The target was the N-terminal domain of glutathione S-transferase class-mu 26 kDa isozyme 7 from Fasciola hepatica: PAKLGYWKIRGLQQPVRLFLEYLGEEYEEHLYGRNDREKWLGDKFNMGLDLPNLPYYIDDKCKLTQSVAIMRYIADKHGMLG

The starting design was an antibody Fv: VH: QVQLVQSGAEVKKPGASVKVSCKASGYSILFYLYHWVRQAPGQGLEWMGEILAIIGVTNYNEKFKSRVTMTRDTSTSTVYMELSSLRSEDTAVYYCARLGDGFAFDLWGQGTTVTVSS VL: DIQMTQSPSSLSASVGDRVTITCRASQGIDFFLAWYQQKPGKAPKLLIYSADDLETGVPSRFSGSGSGTDFTFTISSLQPEDIATYYCQQFDYDPSTFGQGTKLEIK

Modelled complex:
């Protein structure tokens, strides 16, 4: 299943969560709370992300950041870009 | 330029419905949550609900849930909020807003004044 | 629902003064709080997000601090154009909620 990373809020990852739920795709979340800032900084550059940041999305084919890019990728793989 | 442009002011009688439009330009609306917030004269801001444009999924404030419907038309880059069974207490400025990168509404429409009077 | 309580409800200050507005959440909301400025007849404008991050293009005299339940918004040196009503908003719990507003006037 895809792996999502974001702060422990709805924010920019909420569109991604809702979209994956709509599509019936399974995903796992890693949520970073305020006390987890150091944990995120420790993970940030060790996950193979090209543009390390939150939110991130990782599946068996790609590792992405930027919420719009993530949403576009998911839409594209499901033929929903129009 | 990136902006949200709302439909013009409306005057309605009690019991009627109003549908406010919010058109995005300068970017794709598909991948954002759009929120509706209202402000009665001299009052604060009240969150009404949200819609994810690409799939049309909504989440409404319980206060409005029985009377509000949010929709979108992706072909025209427009989101809508419709409020039915209007009362004088619904007189307000209605804003659309986009949830931005910082977990805050970083882009707001100019507002639509809805006046409900007999 | 999370209640956001701003203090004070209104204040008057002189140009150059340091102005402080507080916002208290009824439950812990970590750092997921924003501050907005609203001038009469205009839509709100985002100033501060994530409790203490300044939005692009916002003057550095504006700042925010706090976490958990107690948050502070500060204007380090009040300018005439800062006359507005200021709102906090929490983004941790659904539904998202605003403080009741603080009206700032120049005396």
């Amino acid at each position: 299943p895809a792996k999502l990373g974001y702060w422990k809020i709805r924010g920019l990852q909420q569109p991604v969560r809702l979209f994956l739920e709509y599509l019936g795709e399974e995903y796992e979340e890693h949520l970073y709370g305020r006390n987890d800032r150091e944990k995120w900084l420790g993970d940030k550059f060790n996950m193979g992300l090209d543009l390390p940041n939150l939110p991130y999305y990782i599946d068996d084919k790609c590792k992405l950041t930027q919420s719009v890019a993530i949403m576009r990728y998911i839409a594209d793989k499901h033929g929903m870009l129009g | 330029q990136v902006q949200l442009v709302q439909s013009g002011a409306e005057v309605k009688k009690p019991g009627a419905s109003v549908k406010v439009s919010c058109k995005a330009s300068g970017y794709s609306i598909l991948f954002y949550l759009y929120h509706w917030v209202r402000q009665a004269p001299g009052q604060g801001l009240e969150w009404m609900g949200e819609i994810l444009a690409i799939i049309g999924v909504t989440n409404y404030n319980e206060k409005f849930k029985s009377r509000v419907t949010m929709t979108r038309d992706t072909s025209t880059s427009t989101v809508y909020m419709e409020l039915s069974s209007l009362r004088s207490e619904d007189t307000a400025v209605y804003y659309c807003a986009r949830l931005g990168d910082g977990f805050a509404f970083d882009l707001w429409g100019q507002g639509t004044t809805v006046t409900v009077s007999s | 629902d999370i209640q956001m309580t701003q203090s004070p409800s209104s204040l008057s200050a002189s140009v150059g003064d340091r102005v402080t507005i507080t916002c208290r959440a009824s439950q812990g909301i970590d750092f997921f709080l924003a501050w907005y400025q609203q001038k009469p007849g205009k839509a709100p404008k985002l100033l501060i997000y994530s409790a203490d991050d300044l939005e692009t293009g916002v003057p550095s005299r504006f700042s925010g601090s706090g976490s958990g339940t107690d948050f502070t918004f500060t204007i380090s040196s009040l300018q005439p154009e800062d006359i507005a009503t200021y709102y906090c908003q929490q983004f941790d719990y659904d539904p998202s909620t605003f403080g009741q507003g603080t009206k700032l006037e120049i005396k």

A structure prediction model supplied every structure and binding effect here, and none was measured. Numbering is sequential along each chain. H: and L: mark the binder's heavy and light chains, and unprefixed residues are the target's.

CDR-H1 and CDR-H2 lay on a largely hydrophobic helical surface that included P15, L18, F19, Y22, V68 and M71. CDR-H3 and CDR-L1 met the strand bearing Y6 and W7 and the loop after it, where H:E50 formed a salt bridge with R10. Each mutant was made from the best design so far, called the parent, and compared with it.

## H:I55→W + H:D101→W

H:I55 in CDR-H2 rested on F19 and Y22, and H:D101 in CDR-H3 on L12. Together the replacements sharply decreased predicted affinity, and the model could not place the binder reliably. The tryptophans may have crowded the interface, though neither could be blamed individually.

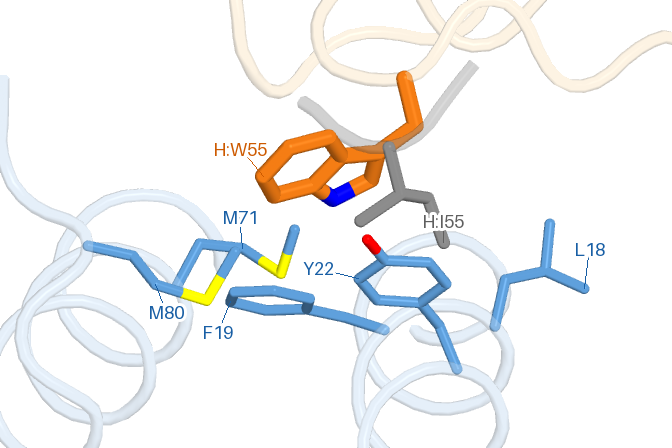
H:I55→W near L18, F19, Y22, M71 and M80, with the old side chain gray, the new one orange and target residues blue. The close-ups each come from a single predicted structure, whose polar contacts are dashed; the discussion ignores those that don't recur across predictions.

## L:F32→W

L:F32 in CDR-L1 lay against W7 and I9. In this mutant, the binder's modelled hold was essentially unchanged. Tryptophan kept both contacts, and L:D92 gained a salt bridge with R34. The site apparently had room for a larger ring but no use for it.

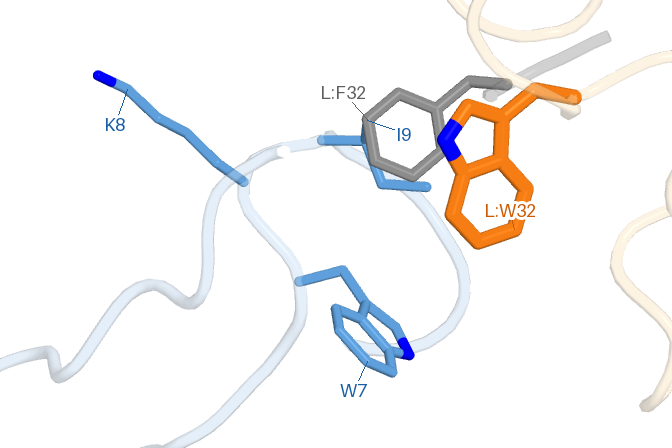
L:F32→W beside W7, K8 and I9.

## H:F31→P + L:F32→Y

H:F31 in CDR-H1 covered V68, M71 and R72, while L:F32 touched W7 and I9. The computed verdict was unfavorable, and the pose was uncertain. Since L:32 had accepted tryptophan, proline was the likelier culprit, being short and restrictive to the backbone, but it was not tested alone.

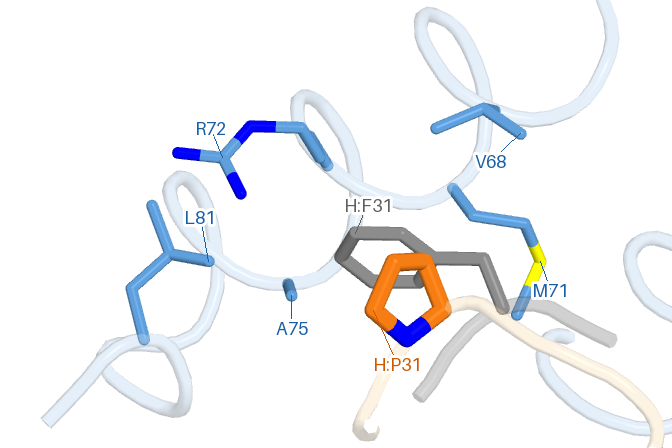
H:F31→P with V68, M71, R72, A75 and L81.

## H:D101→F

H:D101 sat against the hydrophobic L12. The mutant was predicted to perform like the parent. Phenylalanine only grazed L12, so the added nonpolar surface probably found little to bury against.

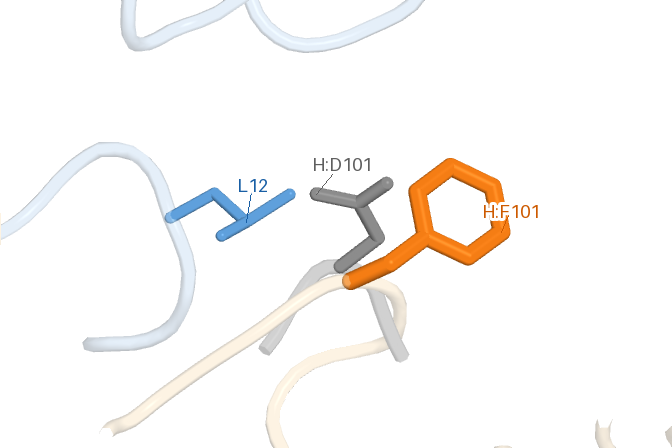
H:D101→F next to L12.

## H:F103→Y + L:F32→L

H:F103 in CDR-H3 contacted Y6 and I9, and L:F32 contacted W7 and I9. Predicted affinity turned out about the same. Tyrosine hydrogen-bonded to Y6 and packed against Y6, W7 and L12, while leucine retained only I9. R34 gained a salt bridge with L:D92 and a hydrogen bond with L:Y93. Gains and losses may have cancelled.

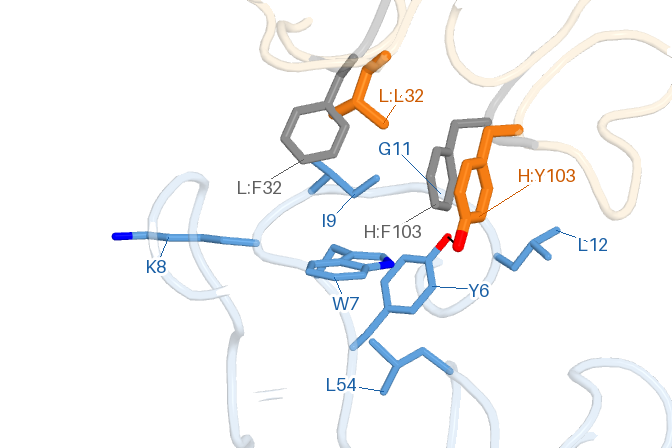
H:F103→Y + L:F32→L among Y6, W7, K8, I9, G11 and L12.

## H:I54→Y

H:I54 in CDR-H2 leaned on F19. Per the model, tyrosine probably lowered affinity. No dependable pose emerged, but a long ring with a polar tip may have fitted poorly where a compact aliphatic group had met the helix.

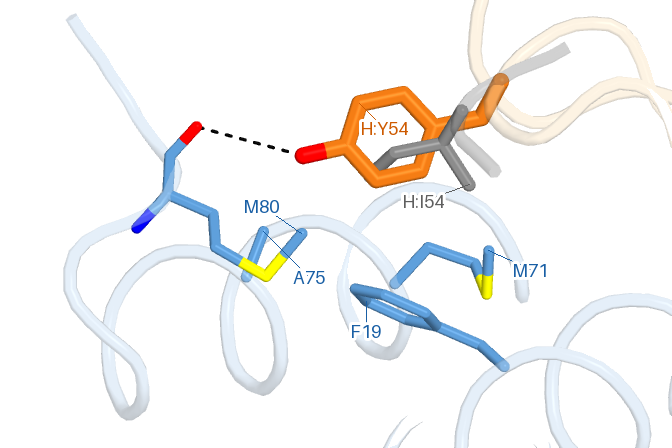
H:I54→Y near F19, M71, A75 and M80.

## H:I55→P

H:I55 bridged the rings of F19 and Y22. This replacement decreased predicted affinity and left the binder's position unresolved. Proline offers less reach and lacks a backbone NH, so it may have both thinned the packing and distorted CDR-H2.

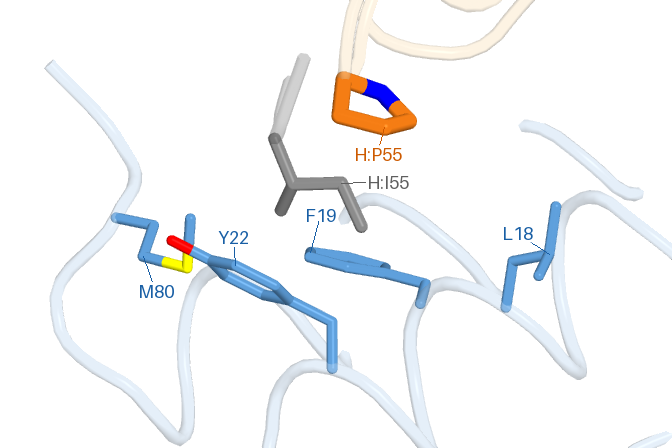
H:I55→P with L18, F19, Y22 and M80.

## H:I54→W

H:I54 again supplied its contact with F19. With tryptophan there, the modelled hold was far weaker, and no placement was trustworthy. The larger ring fared worse than tyrosine, suggesting that space was limited.

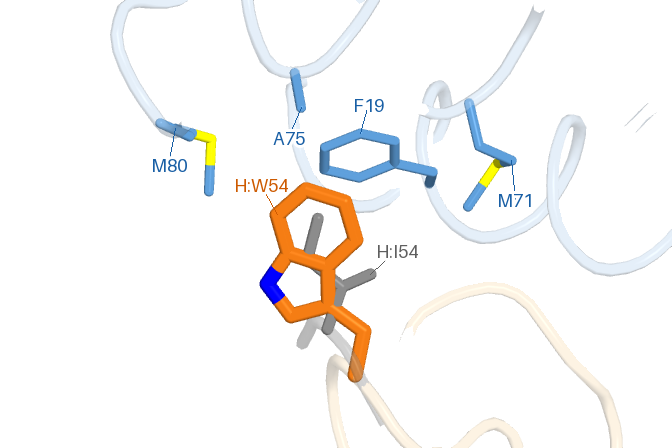
H:I54→W near F19, M71, A75 and M80.

## H:F31→M

H:F31 spanned V68, M71 and R72. The computed verdict on methionine was neutral. It preserved those contacts, while L:D92 and L:Y93 picked up a salt bridge and a hydrogen bond, respectively, with R34. The position seemed to need sizeable nonpolar surface more than aromaticity.

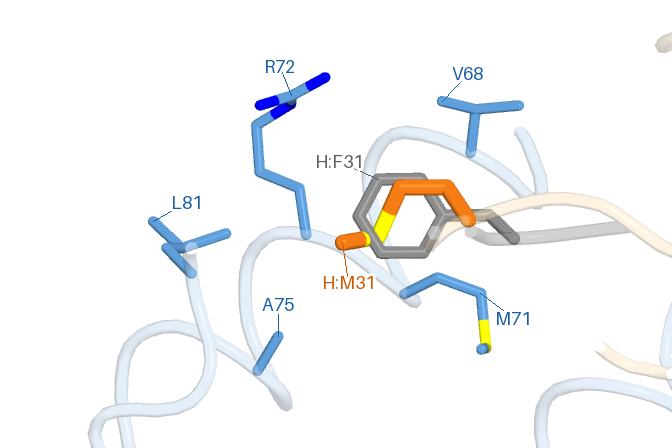
H:F31→M against V68, M71, R72, A75 and L81.

## H:L52→G + L:F32→G

H:L52 in CDR-H2 nestled against P15 and L18, and L:F32 against W7 and I9. The mutant was predicted to underperform the parent badly, and could not be docked with confidence. Glycine presumably removed packing and loosened the loops, though each site's share was unknown.

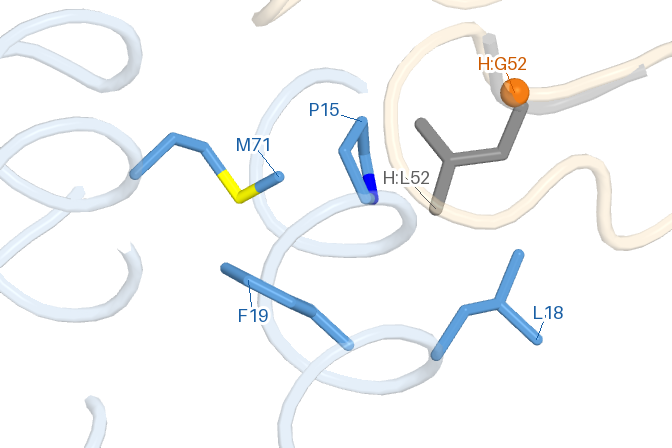
H:L52→G laid onto the parent's pose, with P15, L18, F19 and M71.

## L:D94→Y

L:D94 in CDR-L3 only brushed R10. Predicted affinity turned out higher, and this mutant became the parent. Tyrosine settled on G11, whose lack of a side chain likely let the ring approach the backbone. Elsewhere, H:F31 reached L81, H:D101 hydrogen-bonded to the side chain and backbone of S67, and H:E50 lost its salt bridge with R10. These distant changes may have shared in the gain.

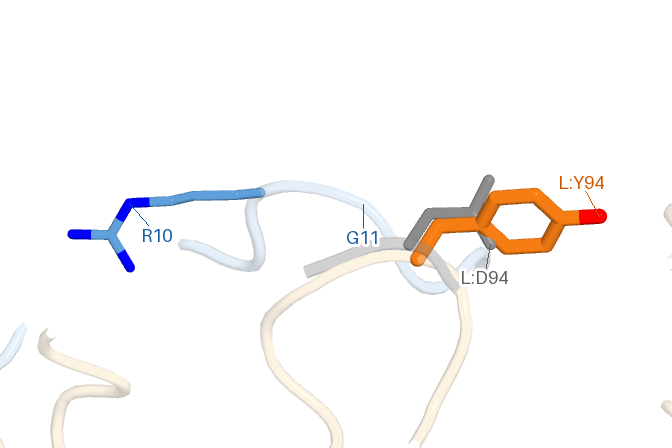
L:D94→Y beside R10 and G11.

## H:I55→K + H:D101→Y

H:I55 lay on F19 and Y22, and H:D101 was now hydrogen-bonded to S67. Per the model, the pair probably lowered affinity greatly, and no credible pose remained. Lysine brought charge to an aromatic patch, and tyrosine removed the carboxylate that had engaged S67. Either could have been responsible.

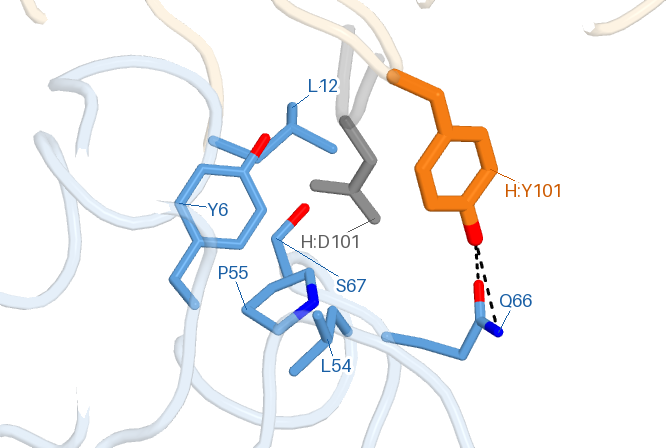
H:D101→Y among Y6, L12, P55, Q66 and S67.

## L:D30→I

In the parent, L:D30 in CDR-L1 touched R34 and hydrogen-bonded to its backbone. The replacement steeply decreased predicted affinity. Isoleucine still touched R34 but could not make that bond, and the pose shifted. H:F103 and L:F32 gained G11 and L:F31 gained I9, but H:L33 left Q14 and H:D101 lost its bonds to S67. The aspartate may have held the whole binder in register.

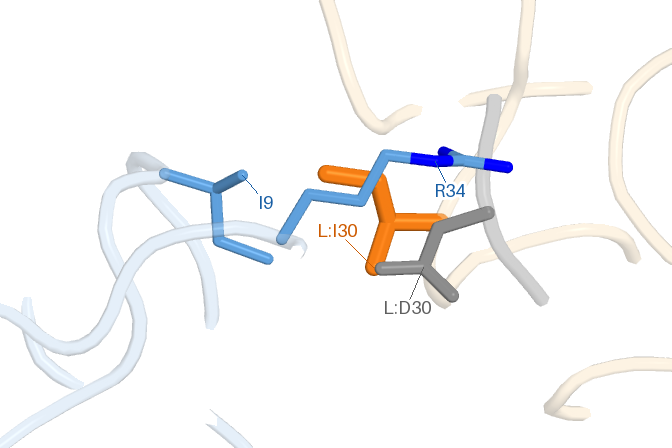
L:D30→I near I9 and R34, with the parent laid onto the new pose.

## H:F31→Q + H:L52→I

H:F31 covered V68, M71, R72 and L81, and H:L52 reached P15, L18, F19 and M71. The mutant's modelled hold was much weaker, and its pose doubtful. Glutamine resembles the tolerated methionine in size but is polar, and isoleucine branches closer to the backbone than leucine. Either might have spoiled the packing.

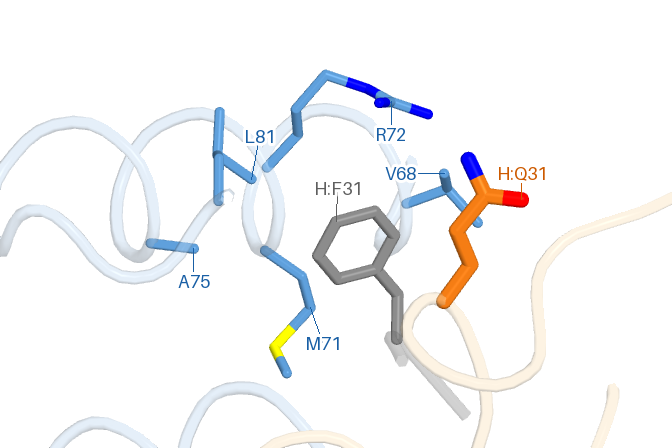
H:F31→Q laid onto the parent's pose, with V68, M71, R72, A75 and L81.

## L:F32→H + L:Y93→D

L:F32 rested on W7 and I9, while L:Y93 in CDR-L3 lay along R10 and hydrogen-bonded to it. The computed verdict was favorable, and both replacements were kept. Histidine retained I9 and traded W7 for a hydrogen bond to the K8 backbone. Aspartate stayed against R10 without the hydrogen bond. Backbone bonds formed between L:D92 and L12, and L:Y94 bonded to the Q13 backbone. H:F103 gained Q13, while H:L52 lost P15. The pair may have seated the light chain closer to the loop, but neither earned separate credit.

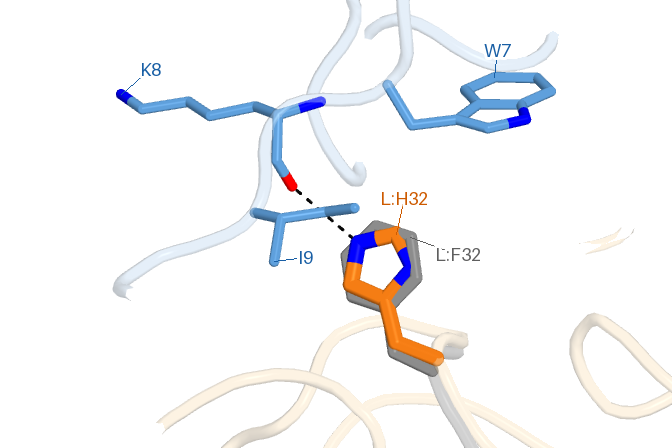
L:F32→H beside W7, K8 and I9.

## What the target wanted

The best design carried L:F32→H + L:Y93→D + L:D94→Y. It was predicted to bind far better than the start, with moderate confidence in the interface: VH: QVQLVQSGAEVKKPGASVKVSCKASGYSILFYLYHWVRQAPGQGLEWMGEILAIIGVTNYNEKFKSRVTMTRDTSTSTVYMELSSLRSEDTAVYYCARLGDGFAFDLWGQGTTVTVSS VL: DIQMTQSPSSLSASVGDRVTITCRASQGIDFHLAWYQQKPGKAPKLLIYSADDLETGVPSRFSGSGSGTDFTFTISSLQPEDIATYYCQQFDDYPSTFGQGTKLEIK

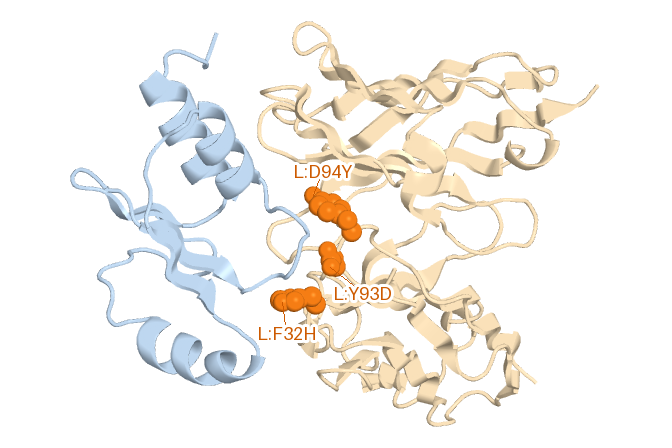
The final complex, with the target pale blue, the binder pale orange and side chains that differ from the start as orange spheres.

On the helices, the predictions favored retaining the hydrophobic heavy-chain contacts: phenylalanine or methionine at H:31 over V68 and M71, leucine at H:52, and isoleucine at H:54 and H:55 against F19 and Y22. They argued against large aromatics at H:54 and proline at H:55. Tryptophan or lysine at H:55, proline or glutamine at H:31, and glycine or isoleucine at H:52 were also suspect, though tested only in pairs.

Along the K8 to Q13 loop, the predictions favored rings and hydrogen bonds to the target's backbone: tyrosine at L:94 over G11, and histidine at L:32 combined with aspartate at L:93, with H:F103 packed alongside. Aspartates supplied much of the remaining polar contact, with L:D92 at R10, L:D52 and L:D53 at R37, H:D101 at S67 and L:D30 at R34. The predictions particularly favored keeping L:D30, where a hydrophobic replacement retained contact but lost the hydrogen bond and the pose.